An exposed β-strand flanked by hydrophobic side chains poses a mixed chemical problem. A binder must satisfy the strand's backbone hydrogen bonds, cover the adjoining nonpolar surface and accommodate the acidic residues nearby. The site examined here belongs to a Roadblock/LAMTOR2 domain-containing protein from a Euryarchaeota archaeon, and the design is a 77-residue minibinder. All structures and effects on binding are inferred by computation, not observed in experiments.

Target sequence: MLQRLLASFCQIPGVRFATIIDKIGNELMQTYSTKRQDVSFMDFNGLLQSLNMSTKLFDMGNTDQCWIESQNGTIILCALPDEKFIGLLTGKNPNLGRLSYELSVKKDAIAQLI

Starting binder sequence: DKTYKYAASTDRPFKVYKDPKKKDDPDNIEEVKVRFRLTVTPDKKMTEKELNKDFLFEVDEMHPEDEDAAQFLRHLN

Structure prediction before any mutation:
Amino acid sequence: MLQRLLASFCQIPGVRFATIIDKIGNELMQTYSTKRQDVSFMDFNGLLQSLNMSTKLFDMGNTDQCWIESQNGTIILCALPDEKFIGLLTGKNPNLGRLSYELSVKKDAIAQLI
Amino acid sequence: DKTYKYAASTDRPFKVYKDPKKKDDPDNIEEVKVRFRLTVTPDKKMTEKELNKDFLFEVDEMHPEDEDAAQFLRHLN
Repeated sequence: MLQRLLASFCQIPGVRFATIIDKIGNELMQTYSTKRQDVSFMDFNGLLQSLNMSTKLFDMGNTDQCWIESQNGTIILCALPDEKFIGLLTGKNPNLGRLSYELSVKKDAIAQLI
Repeated sequence: DKTYKYAASTDRPFKVYKDPKKKDDPDNIEEVKVRFRLTVTPDKKMTEKELNKDFLFEVDEMHPEDEDAAQFLRHLN
């Protein structure tokens, strides 16, 4: 059930990779819509350290979502209970509106299964 | 719970290295400009100045490990 919910993000055009990570960036579960070796080197630990440092420095509270957009693609982190995150990676020109909608619809179901 | 949204772009592009061992090779470097969008739930009430996205531009200058961020962005290709 949980693996299928996570895999459904990869059915969205442009999504290359979906994962669930813990608070230090360990990938607890993952699925790919492209070759695994093309995305297997992502370092979520460094990303989470930078995010946590920034939110703590400015006393911003808890992160719900973080979207990191570039010309080469977009990284999305969405908070789950127990300091876990849904992680998504897209390629160029993703449909951000559809991604936001799908994330909002599936987030609570994923949270209940982890 | 009330959420707040922030958006910022980096002042300078990140240098992304195809091979981290060849940092001196100009063909090994790609410059990537990044825009951050952050949604948070504050632990305390925020002032109007704290809710402004302008202070997020300085986060890039305060990032202690630019090389780690560049390595992460390399995987976007």

The binder's second strand pairs with the target between Asn62 and Glu69, and its helix lies over the neighboring surface. Each variant is built on and compared with the baseline, meaning the best design up to that point. All mutations are in the binder.

## Variant 1: Thr39Tyr

Thr39Tyr is predicted to be neutral, so the baseline stands. This strand position keeps its backbone hydrogen bonds to target Asp64 and Gln65, while side-chain packing moves from Asp64 to Gln65 and Trp67. The ring appears to trade one contact surface for another of similar value.

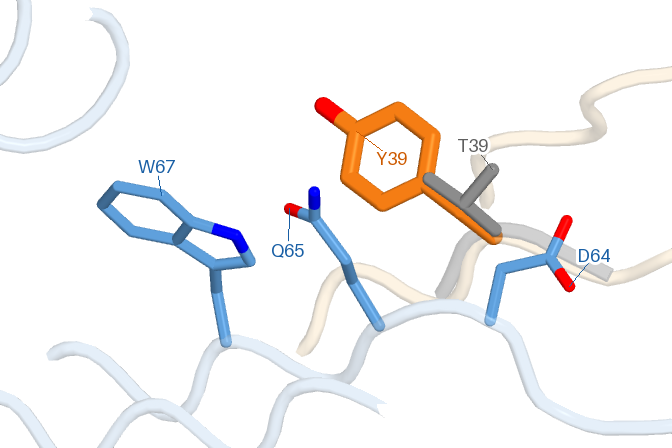
Thr39Tyr beside target Asp64, Gln65 and Trp67, with the old side chain in gray, the new one in orange and target residues in blue. Here and below, any dashes link polar atoms that lie close in one sampled model; the text counts only contacts that most of the models share.

## Variant 2: Arg35Phe and Arg37Tyr

With Arg35Phe and Arg37Tyr together, computed binding goes down, and neither is kept. In the baseline, both strand arginines form salt bridges with target Glu69. Losing that charge pairing is a plausible cause, but the variant's placement is too uncertain to assign new contacts.

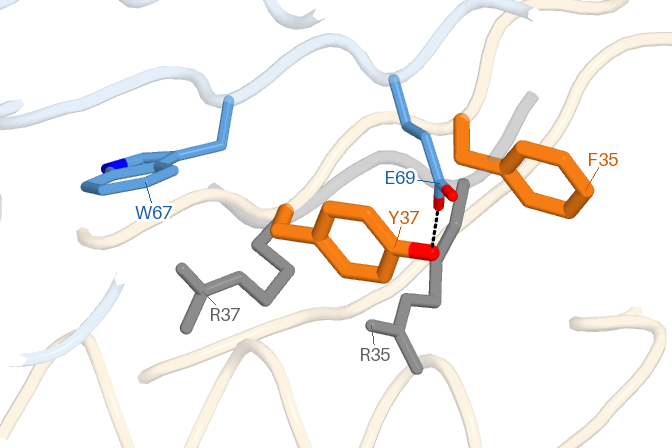
Arg35Phe and Arg37Tyr with target Trp67 and Glu69.

## Variant 3: Val40Ile

Val40Ile comes out level in the prediction and is not adopted. The strand valine rests against target Met60 and Asn62. Isoleucine has similar branched, nonpolar chemistry, although the model gives no reliable picture of how it sits.

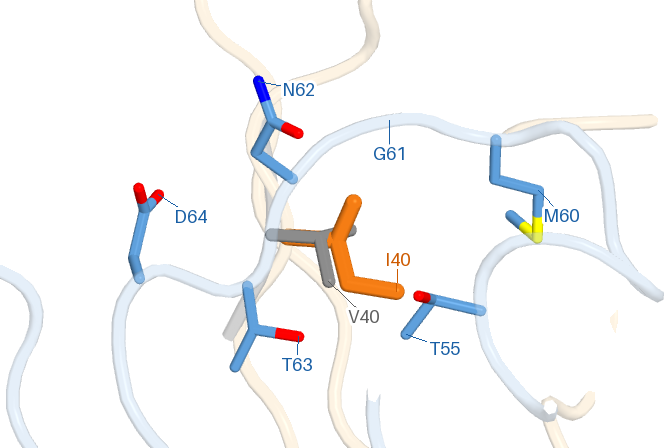
Val40Ile near target Thr55 and the stretch from Met60 to Asp64.

## Variant 4: Glu58Leu

Glu58Leu is expected to enhance affinity and becomes part of the baseline. The glutamate, on the binder helix, has no persistent partner, whereas leucine packs against target Ser54, Phe58 and Met60. Binder Phe57 also gains contact with target Phe58. A nonpolar side chain probably suits this patch because it covers aromatic and methionine surface without the cost of burying a charge.

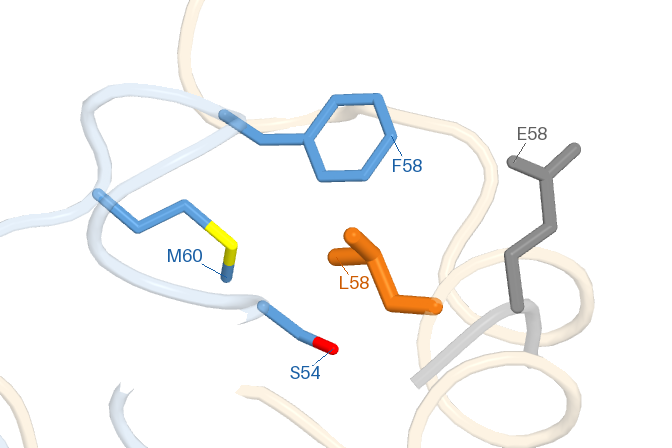
Glu58Leu with target Ser54, Phe58 and Met60, the old binder superimposed on the new pose.

## Variant 5: Met46Glu

Met46Glu leaves computed binding about the same, and methionine stays. The mutation replaces a loop contact against target Asp59 with a negative charge close to that aspartate. Repulsion might be expected, but a loop may have enough freedom and access to water to soften it.

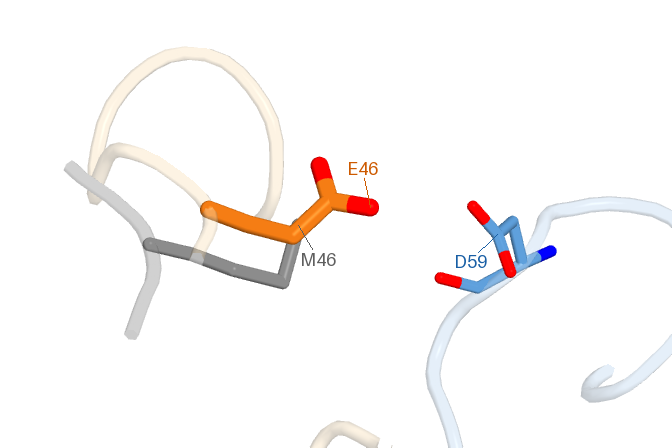
Met46Glu next to target Asp59.

## Variant 6: Met62Thr

The Met62Thr variant is less likely to bind, by the model, and is set aside. Methionine extends from the binder helix to target Ser50 and Leu51, while threonine makes no lasting contact. The shorter side chain probably cannot span the gap, and new contacts at binder His75 and Leu76 do not appear to compensate.

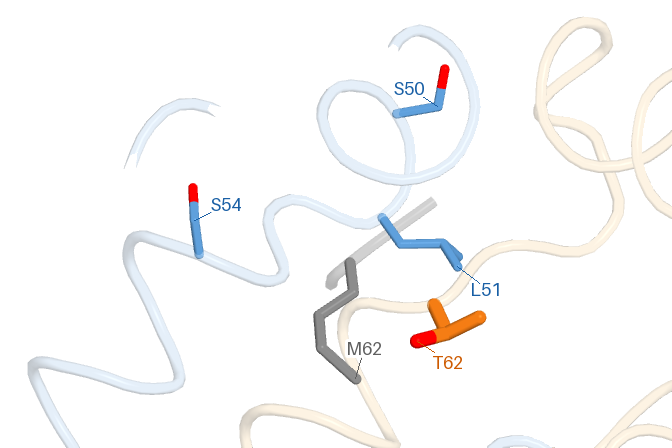
Met62Thr opposite target Ser50, Leu51 and Ser54.

## Variant 7: Thr39Glu and Asp54Lys

Combining Thr39Glu and Asp54Lys puts the design far ahead in the prediction, and both are carried forward. Glu39 preserves the backbone pairing with target Asp64 and Gln65 but loses threonine's packing against Asp64. On the helix, Asp54 has no stable contact, whereas lysine forms a salt bridge with target Asp59, hydrogen bonds to the backbone of target Phe58 and lies against Phe58 and Met60.

Lysine's hydrocarbon stem and positive tip match a nonpolar patch with an acidic rim. This suggests that position 54 contributes more, although neither mutation is tested alone.

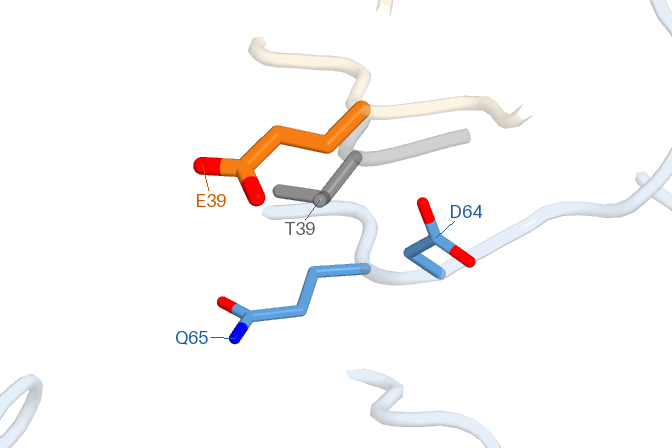
Thr39Glu alongside target Asp64 and Gln65.

## Variant 8: Pro42Ser

Pro42Ser is predicted to be strongly deleterious, so proline remains. Either residue only grazes target Met60 and Gly61, and direct contacts do not explain the result. Proline may hold the loop after the binder strand in a useful shape. Among other shifts, strand residues Phe36 and Val40 lose their packing against target Cys66 and Met60, respectively.

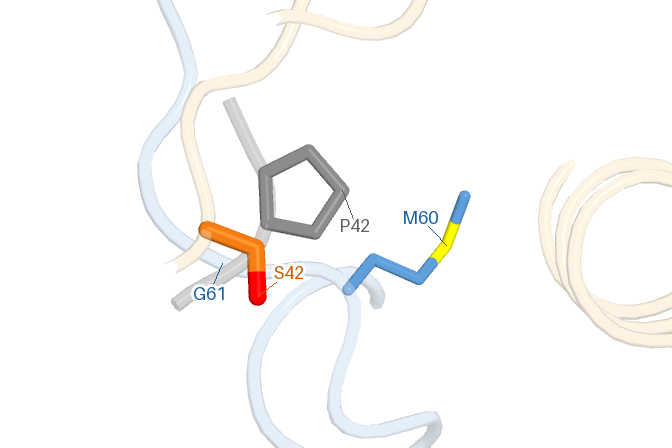
Pro42Ser near target Met60 and Gly61.

## Variant 9: Arg37Tyr and Lys54Arg

Computed binding falls sharply with Arg37Tyr and Lys54Arg, and the pair is rejected. Tyr37 keeps the backbone pairing and packing with target Trp67 but cannot form the salt bridge to Glu69. Arg54 retains the contacts of lysine and adds a hydrogen bond to the backbone of target Asp59. The lost salt bridge is the more evident suspect, though a cost from the bulkier Arg54 cannot be excluded.

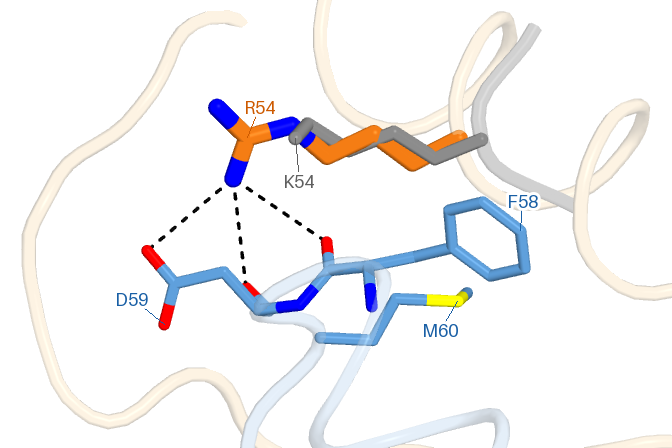
Lys54Arg with target Phe58, Asp59 and Met60.

## Variant 10: Pro42Tyr

Pro42Tyr comes out behind in the prediction and is dropped. Despite its size, tyrosine makes only glancing contact with target Met60 and Gly61, as proline does. The binder strand loses the same packing as with serine, along with the salt bridge from Arg37 to target Glu69. This again suggests a role for proline's restricted backbone.

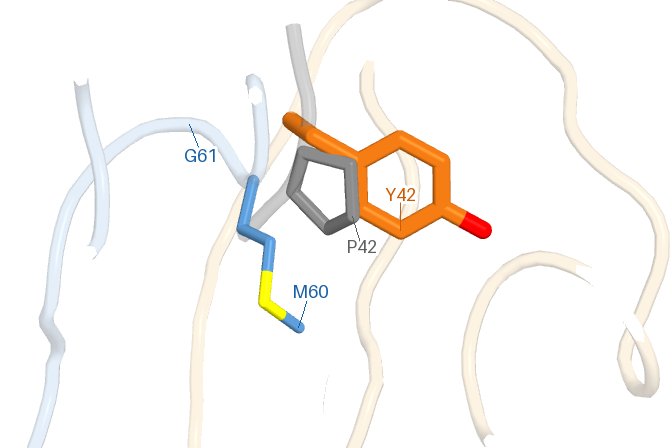
Pro42Tyr beside target Met60 and Gly61.

## Variant 11: Arg35Gln

Arg35Gln is expected to reduce affinity greatly, and arginine is retained. Glutamine maintains the backbone hydrogen bond with target Glu69 but no longer packs against it. Binder Tyr6 and Val40 also lose contact with target Met60. Arginine's length and charge may both help beside the glutamate, although this baseline shows no salt bridge from position 35.

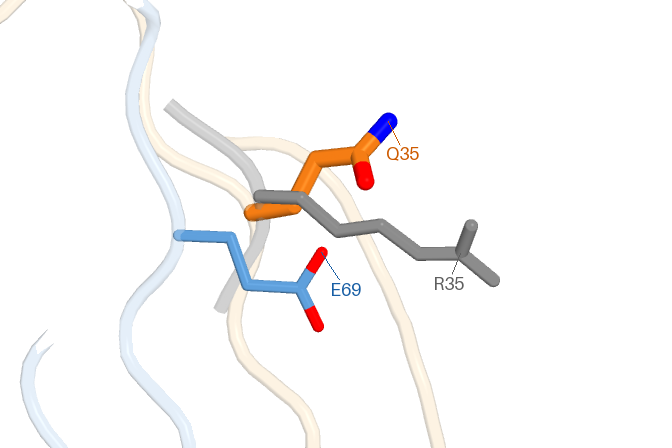
Arg35Gln opposite target Glu69.

## Variant 12: Asp66Leu

Asp66Leu is predicted to be beneficial and enters the baseline. Aspartate at this helix position scarcely reaches target Ile68, while leucine packs against it. Matching one aliphatic side chain with another probably outweighs the accompanying losses, which include backbone hydrogen bonds from binder Leu73 and Arg74 to target Asn72.

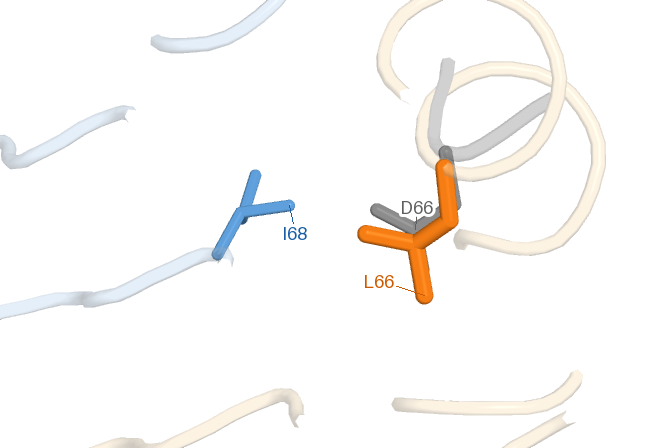
Asp66Leu next to target Ile68.

## Variant 13: Leu58Val

With Leu58Val the design is about as likely to bind, by the model, so leucine stays. Valine gives up contact with target Thr55 but still covers Ser54, Phe58 and Met60. That shared nonpolar coverage seems to be what matters at this position.

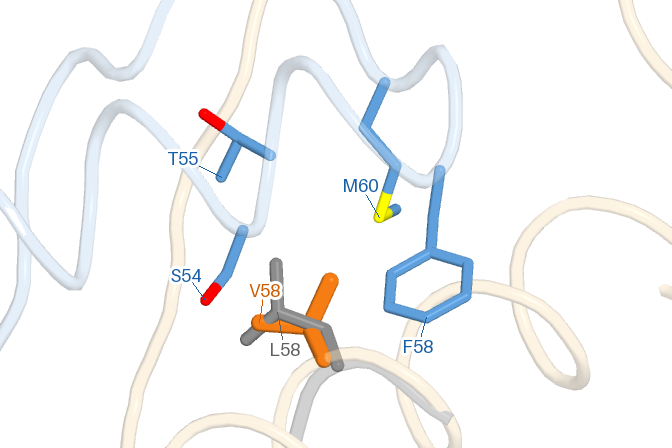
Leu58Val among target Ser54, Thr55, Phe58 and Met60.

## Variant 14: Arg35Phe

Arg35Phe alone lowers computed binding and is not kept. Like arginine, phenylalanine pairs with the backbone of target Glu69 and packs against that residue, but it offers no positive charge. The preserved packing may explain why the penalty is milder than for glutamine, although the baselines differ.

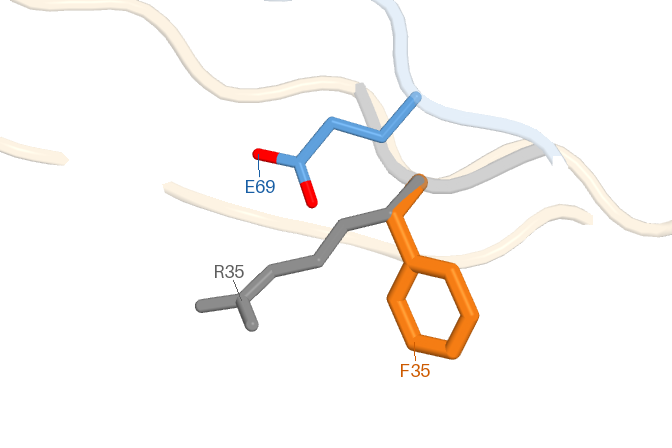
Arg35Phe beside target Glu69.

## Variant 15: Glu39Ile

Glu39Ile has no clear effect on predicted affinity, and the baseline is unchanged. Isoleucine keeps the backbone bonds to target Asp64 and Gln65 and extends the packing from Gln65 to Asp64. Together with the neutral Thr39Tyr, this suggests that position 39 acts mainly through its backbone, and it supports Lys54 as the main contributor in variant 7.

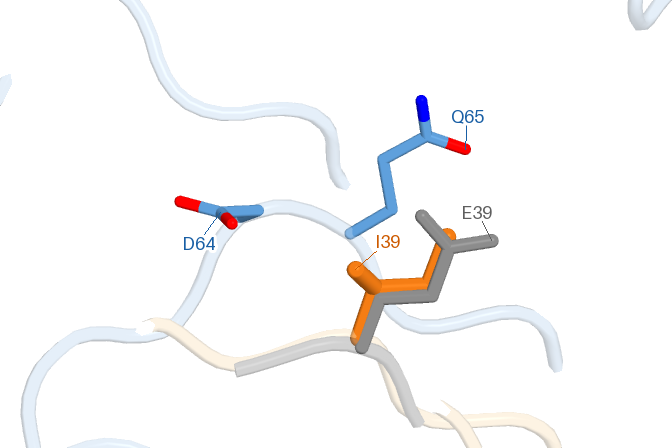
Glu39Ile with target Asp64 and Gln65.

## Variant 16: Val40Tyr and Phe55Met

Val40Tyr with Phe55Met is predicted to be neutral, and neither is adopted. Tyr40 stays against target Met60 but loses valine's contact with Asn62. On the helix, either residue at position 55 only brushes target Met60. Both positions appear tolerant, although opposing effects could cancel.

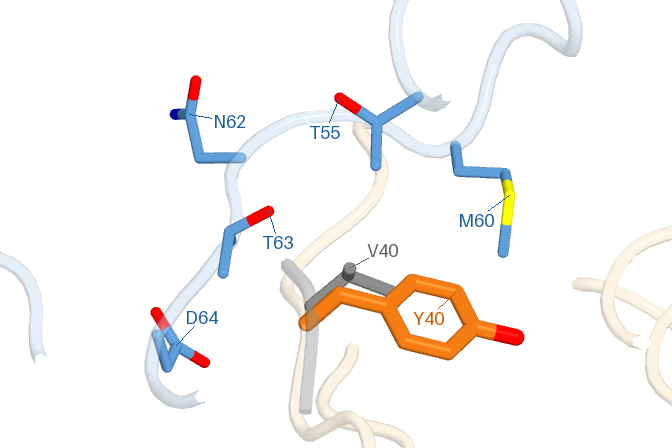
Val40Tyr near target Thr55, Met60, Asn62, Thr63 and Asp64.

## Variant 17: Leu73Gln

Leu73Gln roughly ties with the baseline in the prediction, so leucine remains. Near the end of the helix, glutamine preserves the packing against target Asn72, Gly73 and Ile75. It adds hydrogen bonds to target Ser70 and to the backbone of Ile68 and Gly73. These may only repay the cost of removing the amide from water.

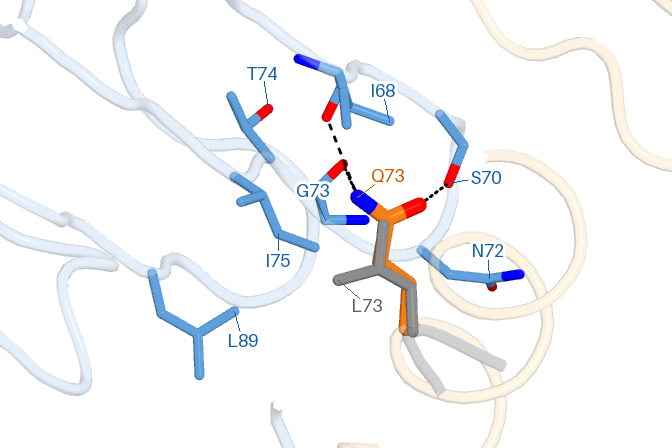
Leu73Gln amid target residues including Ile68, Ser70, Asn72, Gly73 and Ile75.

## Variant 18: Val40Asn

Computed binding holds steady with Val40Asn, which is not carried forward. Asparagine exchanges packing against target Met60 for a hydrogen bond to its backbone, stays against Asn62, and gains packing and a hydrogen bond with Thr63. Polar and nonpolar contacts seem to serve about equally here.

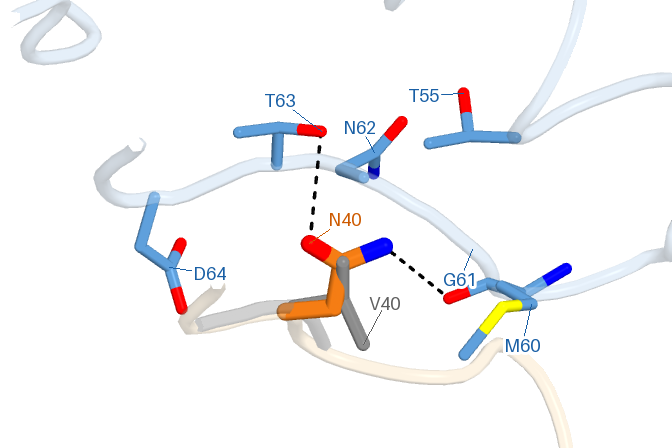
Val40Asn with target Thr55 and the segment from Met60 to Asp64.

## Final design

The best design overall is variant 12, which carries Thr39Glu, Asp54Lys, Glu58Leu and Asp66Leu. It comes out far ahead of the starting binder in the prediction, and its interface is modelled with confidence.

Final binder sequence: DKTYKYAASTDRPFKVYKDPKKKDDPDNIEEVKVRFRLEVTPDKKMTEKELNKKFLFLVDEMHPELEDAAQFLRHLN

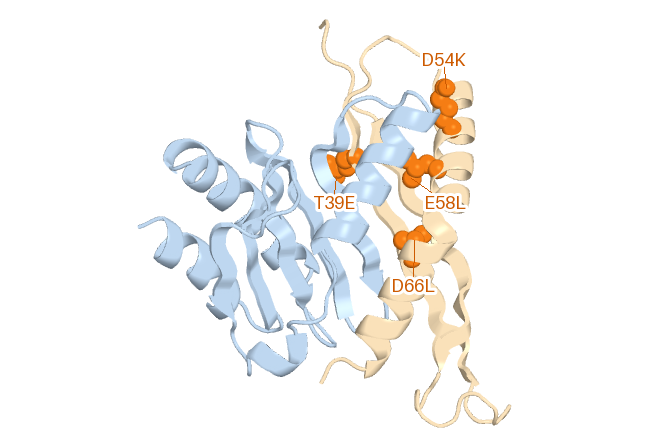
The final complex, with the target in pale blue, the binder in pale orange and the side chains that differ from the start as orange spheres.

## What the target favors

The predictions favor a binder strand whose backbone at positions 35, 37, 39 and 41 pairs with the target from Glu69 to Asn62. Beside target Glu69, arginine is preferred at binder position 35 and probably at 37, which is changed only in combination. Proline is preferred at 42, apparently for loop shape. Positions 39 and 40 accept both polar and nonpolar side chains.

Along the binder helix, the model favors nonpolar residues that reach the target: leucine or valine at 58 for target Phe58 and Met60, methionine at 62 for target Ser50 and Leu51, and leucine at 66 for target Ile68. Lysine appears to suit position 54. In the final model it packs against target Phe58 and Met60 and bonds to the Phe58 backbone, although its salt bridge to Asp59 does not persist.

The predictions argue against acidic residues facing these nonpolar patches, uncharged replacements for the arginines, shortening Met62 to threonine and replacing Pro42. Extra hydrogen bonds at binder positions 40 and 73 bring no clear computed gain.